# Mutations in a minibinder against a ricin B lectin domain-containing protein

The starting design is an 85-residue helical minibinder that lays its first two helices against a ricin B lectin domain-containing protein from sordariomyceta.

Target sequence: MSDYTGPGVYEISPANALGKRVSAWGGATTSGTAVKLYSPAQAENLIWEIVAAGGERGDPETGNRQYHIIGVQSGLLLCAAQDGTDTDVTLSTRSVRHGSSRWEIIPAKNGYYQFASALNRNKWLAVRGQLNADGTPLMTYAKTDAPHFQFKLSKPNF

Starting design: LSEVFKSEEELDAYVNRKAEEILASGIPPREKALLMALLVEAVSYAEERGDFELLVEALEEIGRAIRRGEPARSVIRRYQAKVEQ

Computed backbone of the complex, before any changes:
Amino acid sequence: MSDYTGPGVYEISPANALGKRVSAWGGATTSGTAVKLYSPAQAENLIWEIVAAGGERGDPETGNRQYHIIGVQSGLLLCAAQDGTDTDVTLSTRSVRHGSSRWEIIPAKNGYYQFASALNRNKWLAVRGQLNADGTPLMTYAKTDAPHFQFKLSKPNF
Amino acid sequence: LSEVFKSEEELDAYVNRKAEEILASGIPPREKALLMALLVEAVSYAEERGDFELLVEALEEIGRAIRRGEPARSVIRRYQAKVEQ
């Protein structure tokens, strides 16, 4: 179902709420910008660029490549909390080389994808509380196979 | 780390300073996003190949392009040409 073909530009939709988009909240462009669900629009704050991070292999033990996920509107990086705690993700200027700004992209069933934090591969991007309303935060949390940890990547609707 | 950077901390500080320079600039947001993508790609290439001289060259060129109002895609093309050499 995803249009994902590796690094490139995408809209991101959670599998528990496919009618929604991962967004830079309020179209803000400052460090610390919240990342939350929002209804679809032709707007740059719904658009993300995935760029390879590190060499061709990320963690030698897993073989998974790492990536940056960049908000196209701002140039800011999608980040987990720097201390690795379970909390809302933000867009930040945090260190490009720090694991909080790096993600592994793991295929799930049915052509969805899972985003594991490079700080802790057992912590994945998730929709908080499995909710589906506009304004629902994205966070890192202990991974499960549930749909709110799985994401559809689609080419932008311009 | 190398003769260009004496420690991981020195490298991190340099990269973070250049990232902040892009983000704090007055250039259009789409140009910021393109230059940030170039910055992270250059860091990735340097980490893989050990070519930190090319990293410095690329990130210094980003700074010059911001000051000159040069389009981000021009900087990107020059970087890509150097990587291919």

Binder Glu8, Asp12 and Glu47 form salt bridges with target Arg97, while binder Val15, Leu39, Val40 and Val43 gather around target Val96. All structures and binding effects described here are computed, not measured. Each mutant is compared with the parent sequence, the best design up to that point.

## Leu23Phe, Glu47Gln and Glu48Met

Binder Leu23 rests against target Gly75, Leu76 and Thr93. Binder Glu47 pairs with target Arg97 and Arg102, and binder Glu48 touches target Gly55 near the like-charged Glu56. With these mutations, the modelled complex appears less stable than the parent's. Phe23 loses target Gly75, Met48 reaches target Pro60, and neutral Gln47 gives up its salt bridges, a plausible cost.

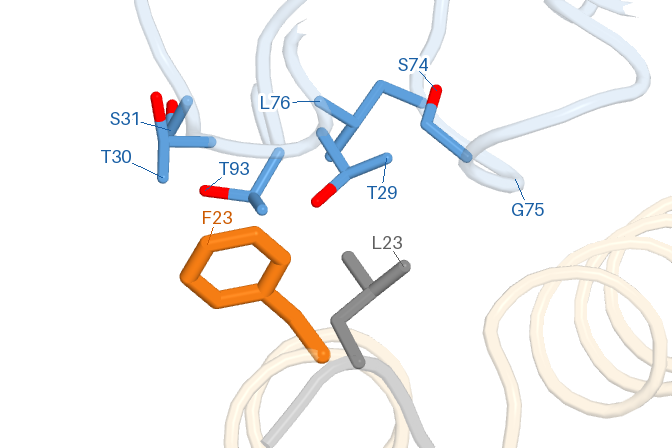
Leu23Phe near target Gly75, Leu76 and Thr93, with the old side chain gray, the new one orange and target residues blue. Here and below, any dashes link polar atoms that lie close in one sampled model; only those that persist from model to model count as bonds in the text.

## Glu8Ile, Leu11Glu and Asp12Asn

All three binder positions meet target Arg97, the acids through salt bridges and Leu11 through nonpolar contact. The mutant is predicted to bind more loosely. Ile8 only grazes the arginine, Glu11 forms a salt bridge with it, and Asn12 a hydrogen bond. The new ion pair apparently does not repay what is lost.

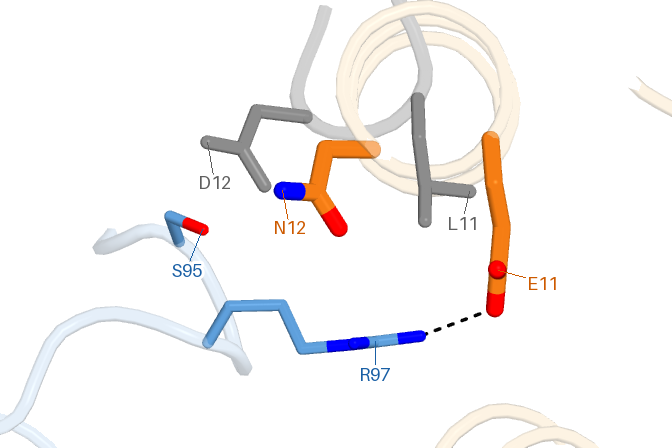
Asp12Asn and Leu11Glu beside target Ser95 and Arg97.

## Leu11Phe, Leu39Met and Glu48Pro

Binder Leu11, Leu39 and Glu48 touch target Arg97, Val96 and Gly55, respectively. Predicted binding gets far worse, and no reliable complex emerges. Proline lacks a backbone amide hydrogen and may distort helix 2, although its effect is not isolated.

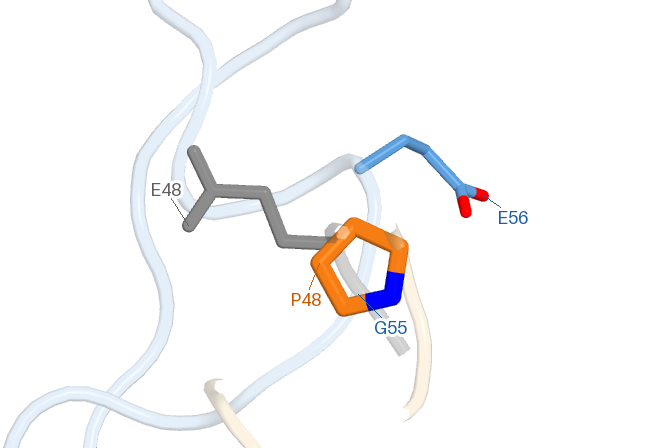
Glu48Pro beside target Gly55 and Glu56.

## Asp12Glu, Val40Thr and Glu47Gln

Binder Asp12 and Glu47 pair with target Arg97, and binder Val40 sits against target Val51, His68 and Val96. This mutant is probably a far weaker binder than the parent, and its placement is uncertain. A hydroxyl in a largely nonpolar patch and the lost charge at position 47 could both contribute.

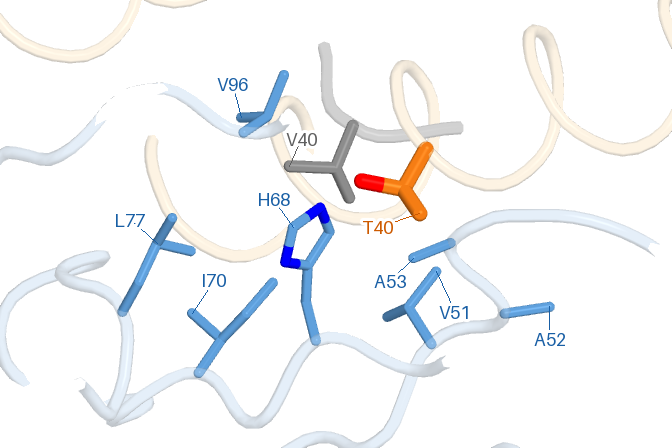
Val40Thr among target Val51, His68, Ile70, Leu77 and Val96.

## Lys32Tyr and Val40Ile

Binder Lys32 brushes target Ser74 and Gly75, while binder Val40 occupies the patch around target Val51. Computationally, the pair looks like a large downgrade. No dependable pose is available to explain why, though either larger side chain might crowd the interface.

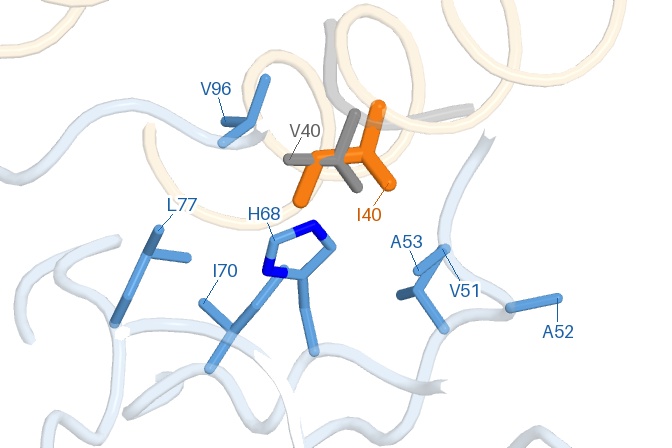
Val40Ile among target Val51, His68, Ile70, Leu77 and Val96.

## Val15Arg and Val40Ile

Both binder valines contact target Val96. The mutant is expected to grip the target less tightly. Arg15 hydrogen-bonds to the backbone of target Thr93 and Arg94, and Ile40 gains target Ile70 and Leu77 but leaves Val51. The binder shifts, gaining some contacts while its Leu11 and Asp12 lose target Arg97. The added bulk may displace helix 1.

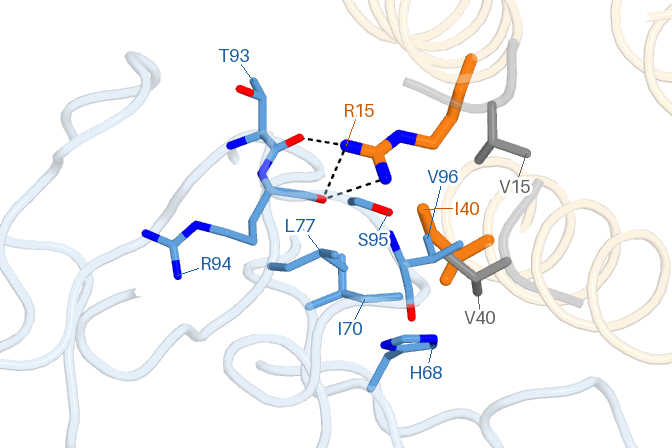
Val40Ile and Val15Arg near target His68, Ile70, Thr93, Arg94 and Val96.

## Pro29Thr and Leu39Phe

Binder Pro29 skims target Val72 and Gln73, and binder Leu39 leans on target Val96. The computed complex appears less stable than the parent's. Binder Thr29 makes only marginal contact, Phe39 stays on target Val96, and binder Arg30 fits less closely against target Glu44. Removing proline may alter the start of helix 2.

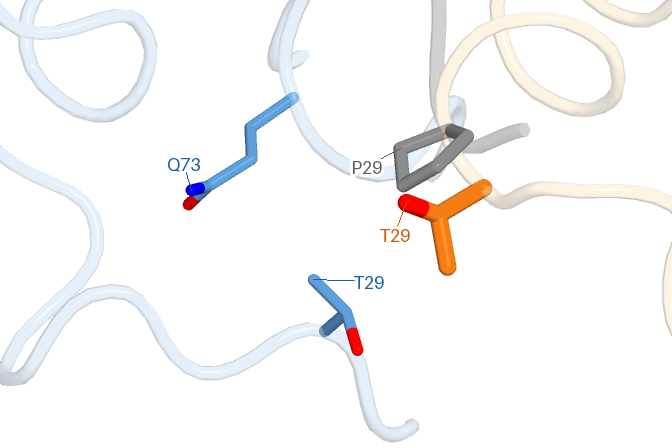
Pro29Thr beside target Thr29 and Gln73.

## Glu20Asp and Glu47Lys

Binder Glu20 hydrogen-bonds to target Thr93, and binder Glu47 bridges target Arg97 and Arg102. Predicted binding is far looser, with no trustworthy pose. Lysine would probably be repelled by the arginines, and the shorter aspartate may fall short of the threonine.

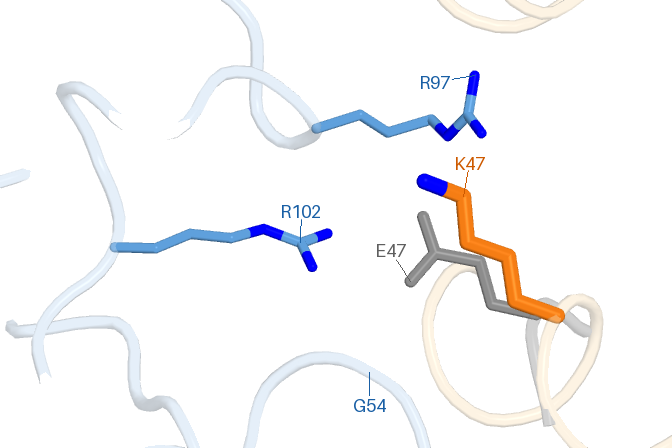
Glu47Lys, laid onto the parent's pose, near target Gly54, Arg97 and Arg102.

## Glu20Leu, Val40Ala and Glu47Lys

These mutations replace the binder's hydrogen-bond partner for target Thr93, its valine against target Val51, and its acid between target Arg97 and Arg102. Modelled binding gets far worse, and the binder cannot be placed reliably. Charge reversal is again a suspect, but leucine also lacks a hydrogen-bonding side chain and alanine may leave a cavity.

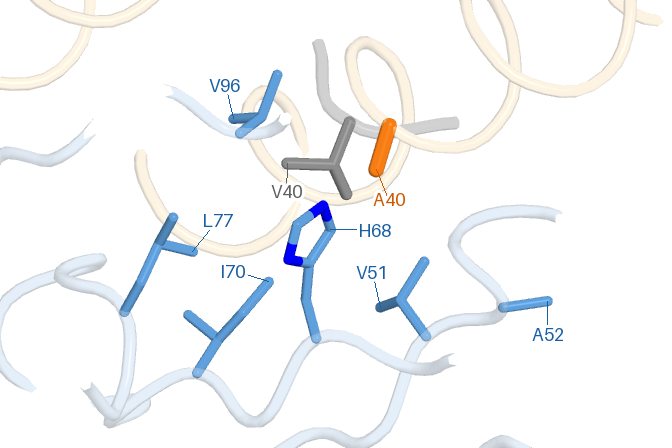
Val40Ala among target Val51, His68, Ile70, Leu77 and Val96.

## Ala33Ser, Glu41Thr and Arg49Thr

Binder Ala33 touches target Val72, binder Glu41 grazes target Val51, and binder Arg49 has no lasting target contact. The mutant is predicted to be the stronger binder and becomes the parent sequence. Ser33 keeps its contact and adds a hydrogen bond to the backbone of target Val72, while the threonines remain peripheral. That bond may help, although the three mutations are not separated.

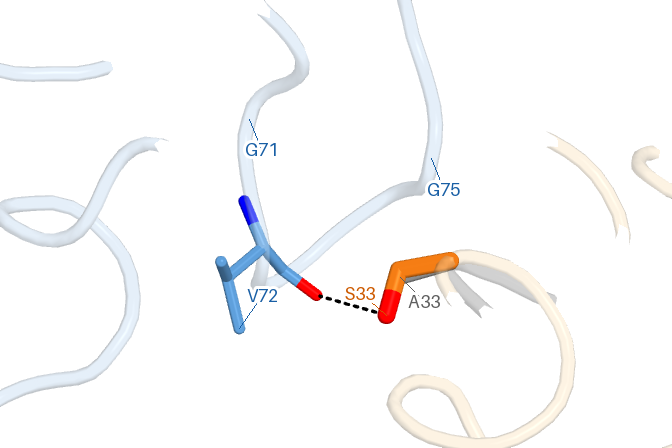
Ala33Ser beside target Gly71, Val72 and Gly75.

## Leu11Ala and Asp12Asn

Binder Leu11 lies against target Arg97, and binder Asp12 forms a salt bridge with it. In the model, this looks like a downgrade. Ala11 loses steady contact, while Asn12 touches and hydrogen-bonds to the arginine. Weakening both interactions together may loosen this end of helix 1.

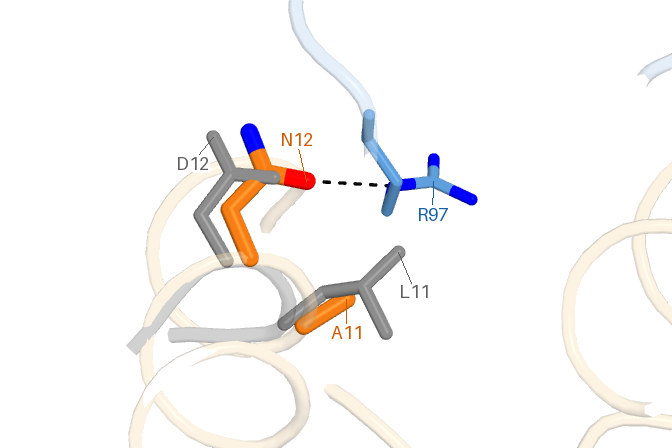
Asp12Asn and Leu11Ala beside target Arg97.

## Phe52Tyr and Arg68Ala

Both binder residues lie in helix 3, without persistent target contact. The mutant is expected to grip about as tightly as the parent, which is retained. Neither replacement engages the target, which probably explains the indifference.

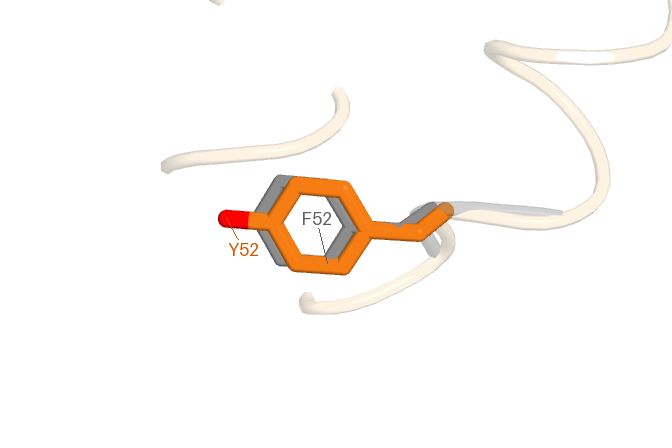
Phe52Tyr, with no target residue close enough to be drawn.

## Asp12Asn and Tyr45His

Binder Asp12 pairs with target Arg97, whereas binder Tyr45 makes no regular contact. The predicted complex appears about as stable as the parent's, and neither mutation is kept. His45 stays clear of the target and Asn12 hydrogen-bonds to the arginine. A neutral partner seems adequate here when the other contacts to target Arg97 remain.

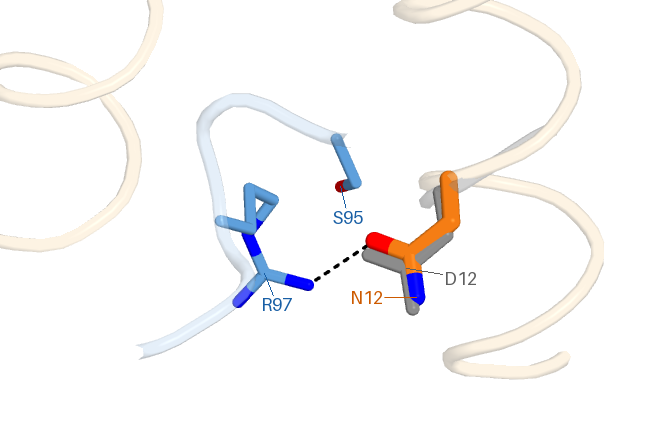
Asp12Asn beside target Ser95 and Arg97.

## Pro29Leu and Met36Ile

Binder Pro29 lies at the edge of the interface near target Gln73, and binder Met36 covers target Gly75. The mutant is predicted to bind more loosely. Both new side chains make only faint contact, binder Leu23 loses target Gly75 and Thr93, and binder Val43 loses target Arg97. Branched isoleucine may fit this surface less well than flexible methionine, or the loss of proline may matter.

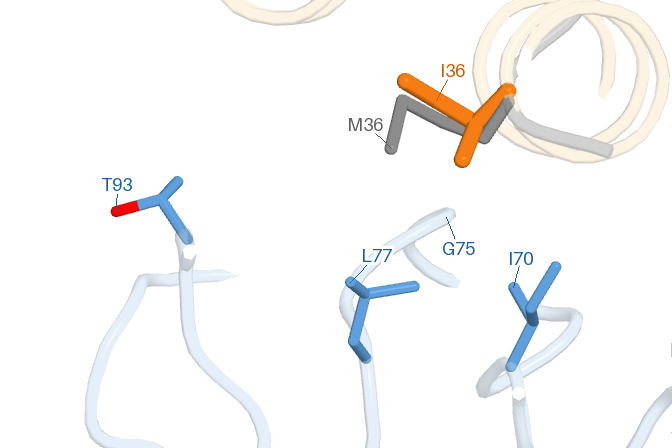
Met36Ile near target Ile70, Gly75, Leu77 and Thr93.

## Leu11Ala and Leu23Val

Binder Leu11 contacts target Arg97, and binder Leu23 meets target Gly75, Leu76 and Thr93. Predicted binding gets far better, and both mutations are carried forward. Ala11 only brushes the arginine, while Val23 keeps the leucine's partners. Binder Val15 gains target Arg97, and binder Asn16 gains target Arg94 and a hydrogen bond to the Val96 backbone, although binder Ser33 loses its bond to target Val72. Smaller side chains may let helix 1 settle closer. Leu11Ala fared worse alongside Asp12Asn, so it cannot be credited alone.

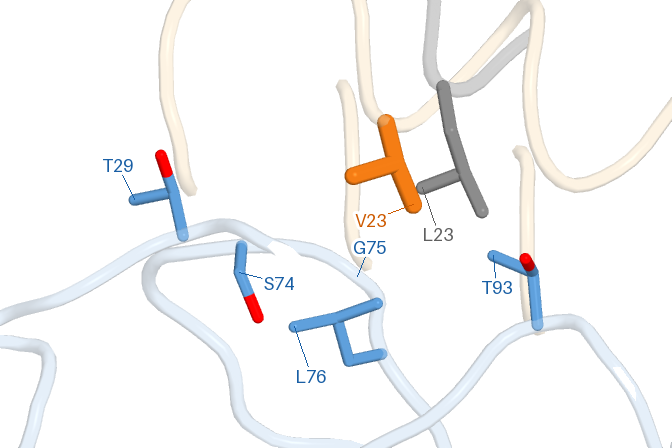
Leu23Val near target Ser74, Gly75, Leu76 and Thr93.

## The resulting design and the target's preferences

The best design carries Leu11Ala, Leu23Val, Ala33Ser, Glu41Thr and Arg49Thr, and is predicted to bind far better than the starting design.

Final design: LSEVFKSEEEADAYVNRKAEEIVASGIPPREKSLLMALLVTAVSYAEETGDFELLVEALEEIGRAIRRGEPARSVIRRYQAKVEQ

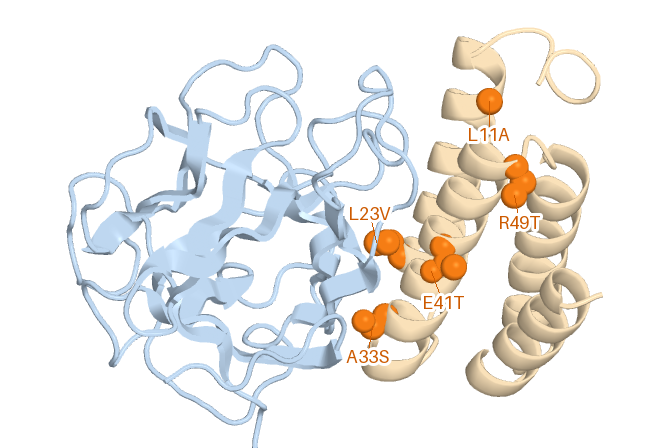
The final complex, with the target pale blue, the binder pale orange and the mutated side chains as orange spheres.

Because mutations come in groups, preferences at single positions are inferences. The predictions favor acidic binder residues around target Arg97 and Arg102: Glu47 especially, with Glu8 and Asp12, although asparagine can serve at position 12. They also favor a nonpolar center, with binder Val15 and Leu39 on target Val96, binder Met36 over target Ile70, Gly75 and Leu77, and binder Val40 against target Val51, His68 and Leu77.

Compact side chains at binder positions 11 and 23 do well together. Polar contacts complete the modelled interface, joining binder Asn16 to the target backbone, Glu20 to target Thr93, Arg30 to target Glu44, and Ser33, in the final pose, to target Glu49.

The predictions argue against removing or reversing the charge at binder position 47, replacing Val40 or Pro29, adding bulk at the center of the interface, or placing proline at position 48.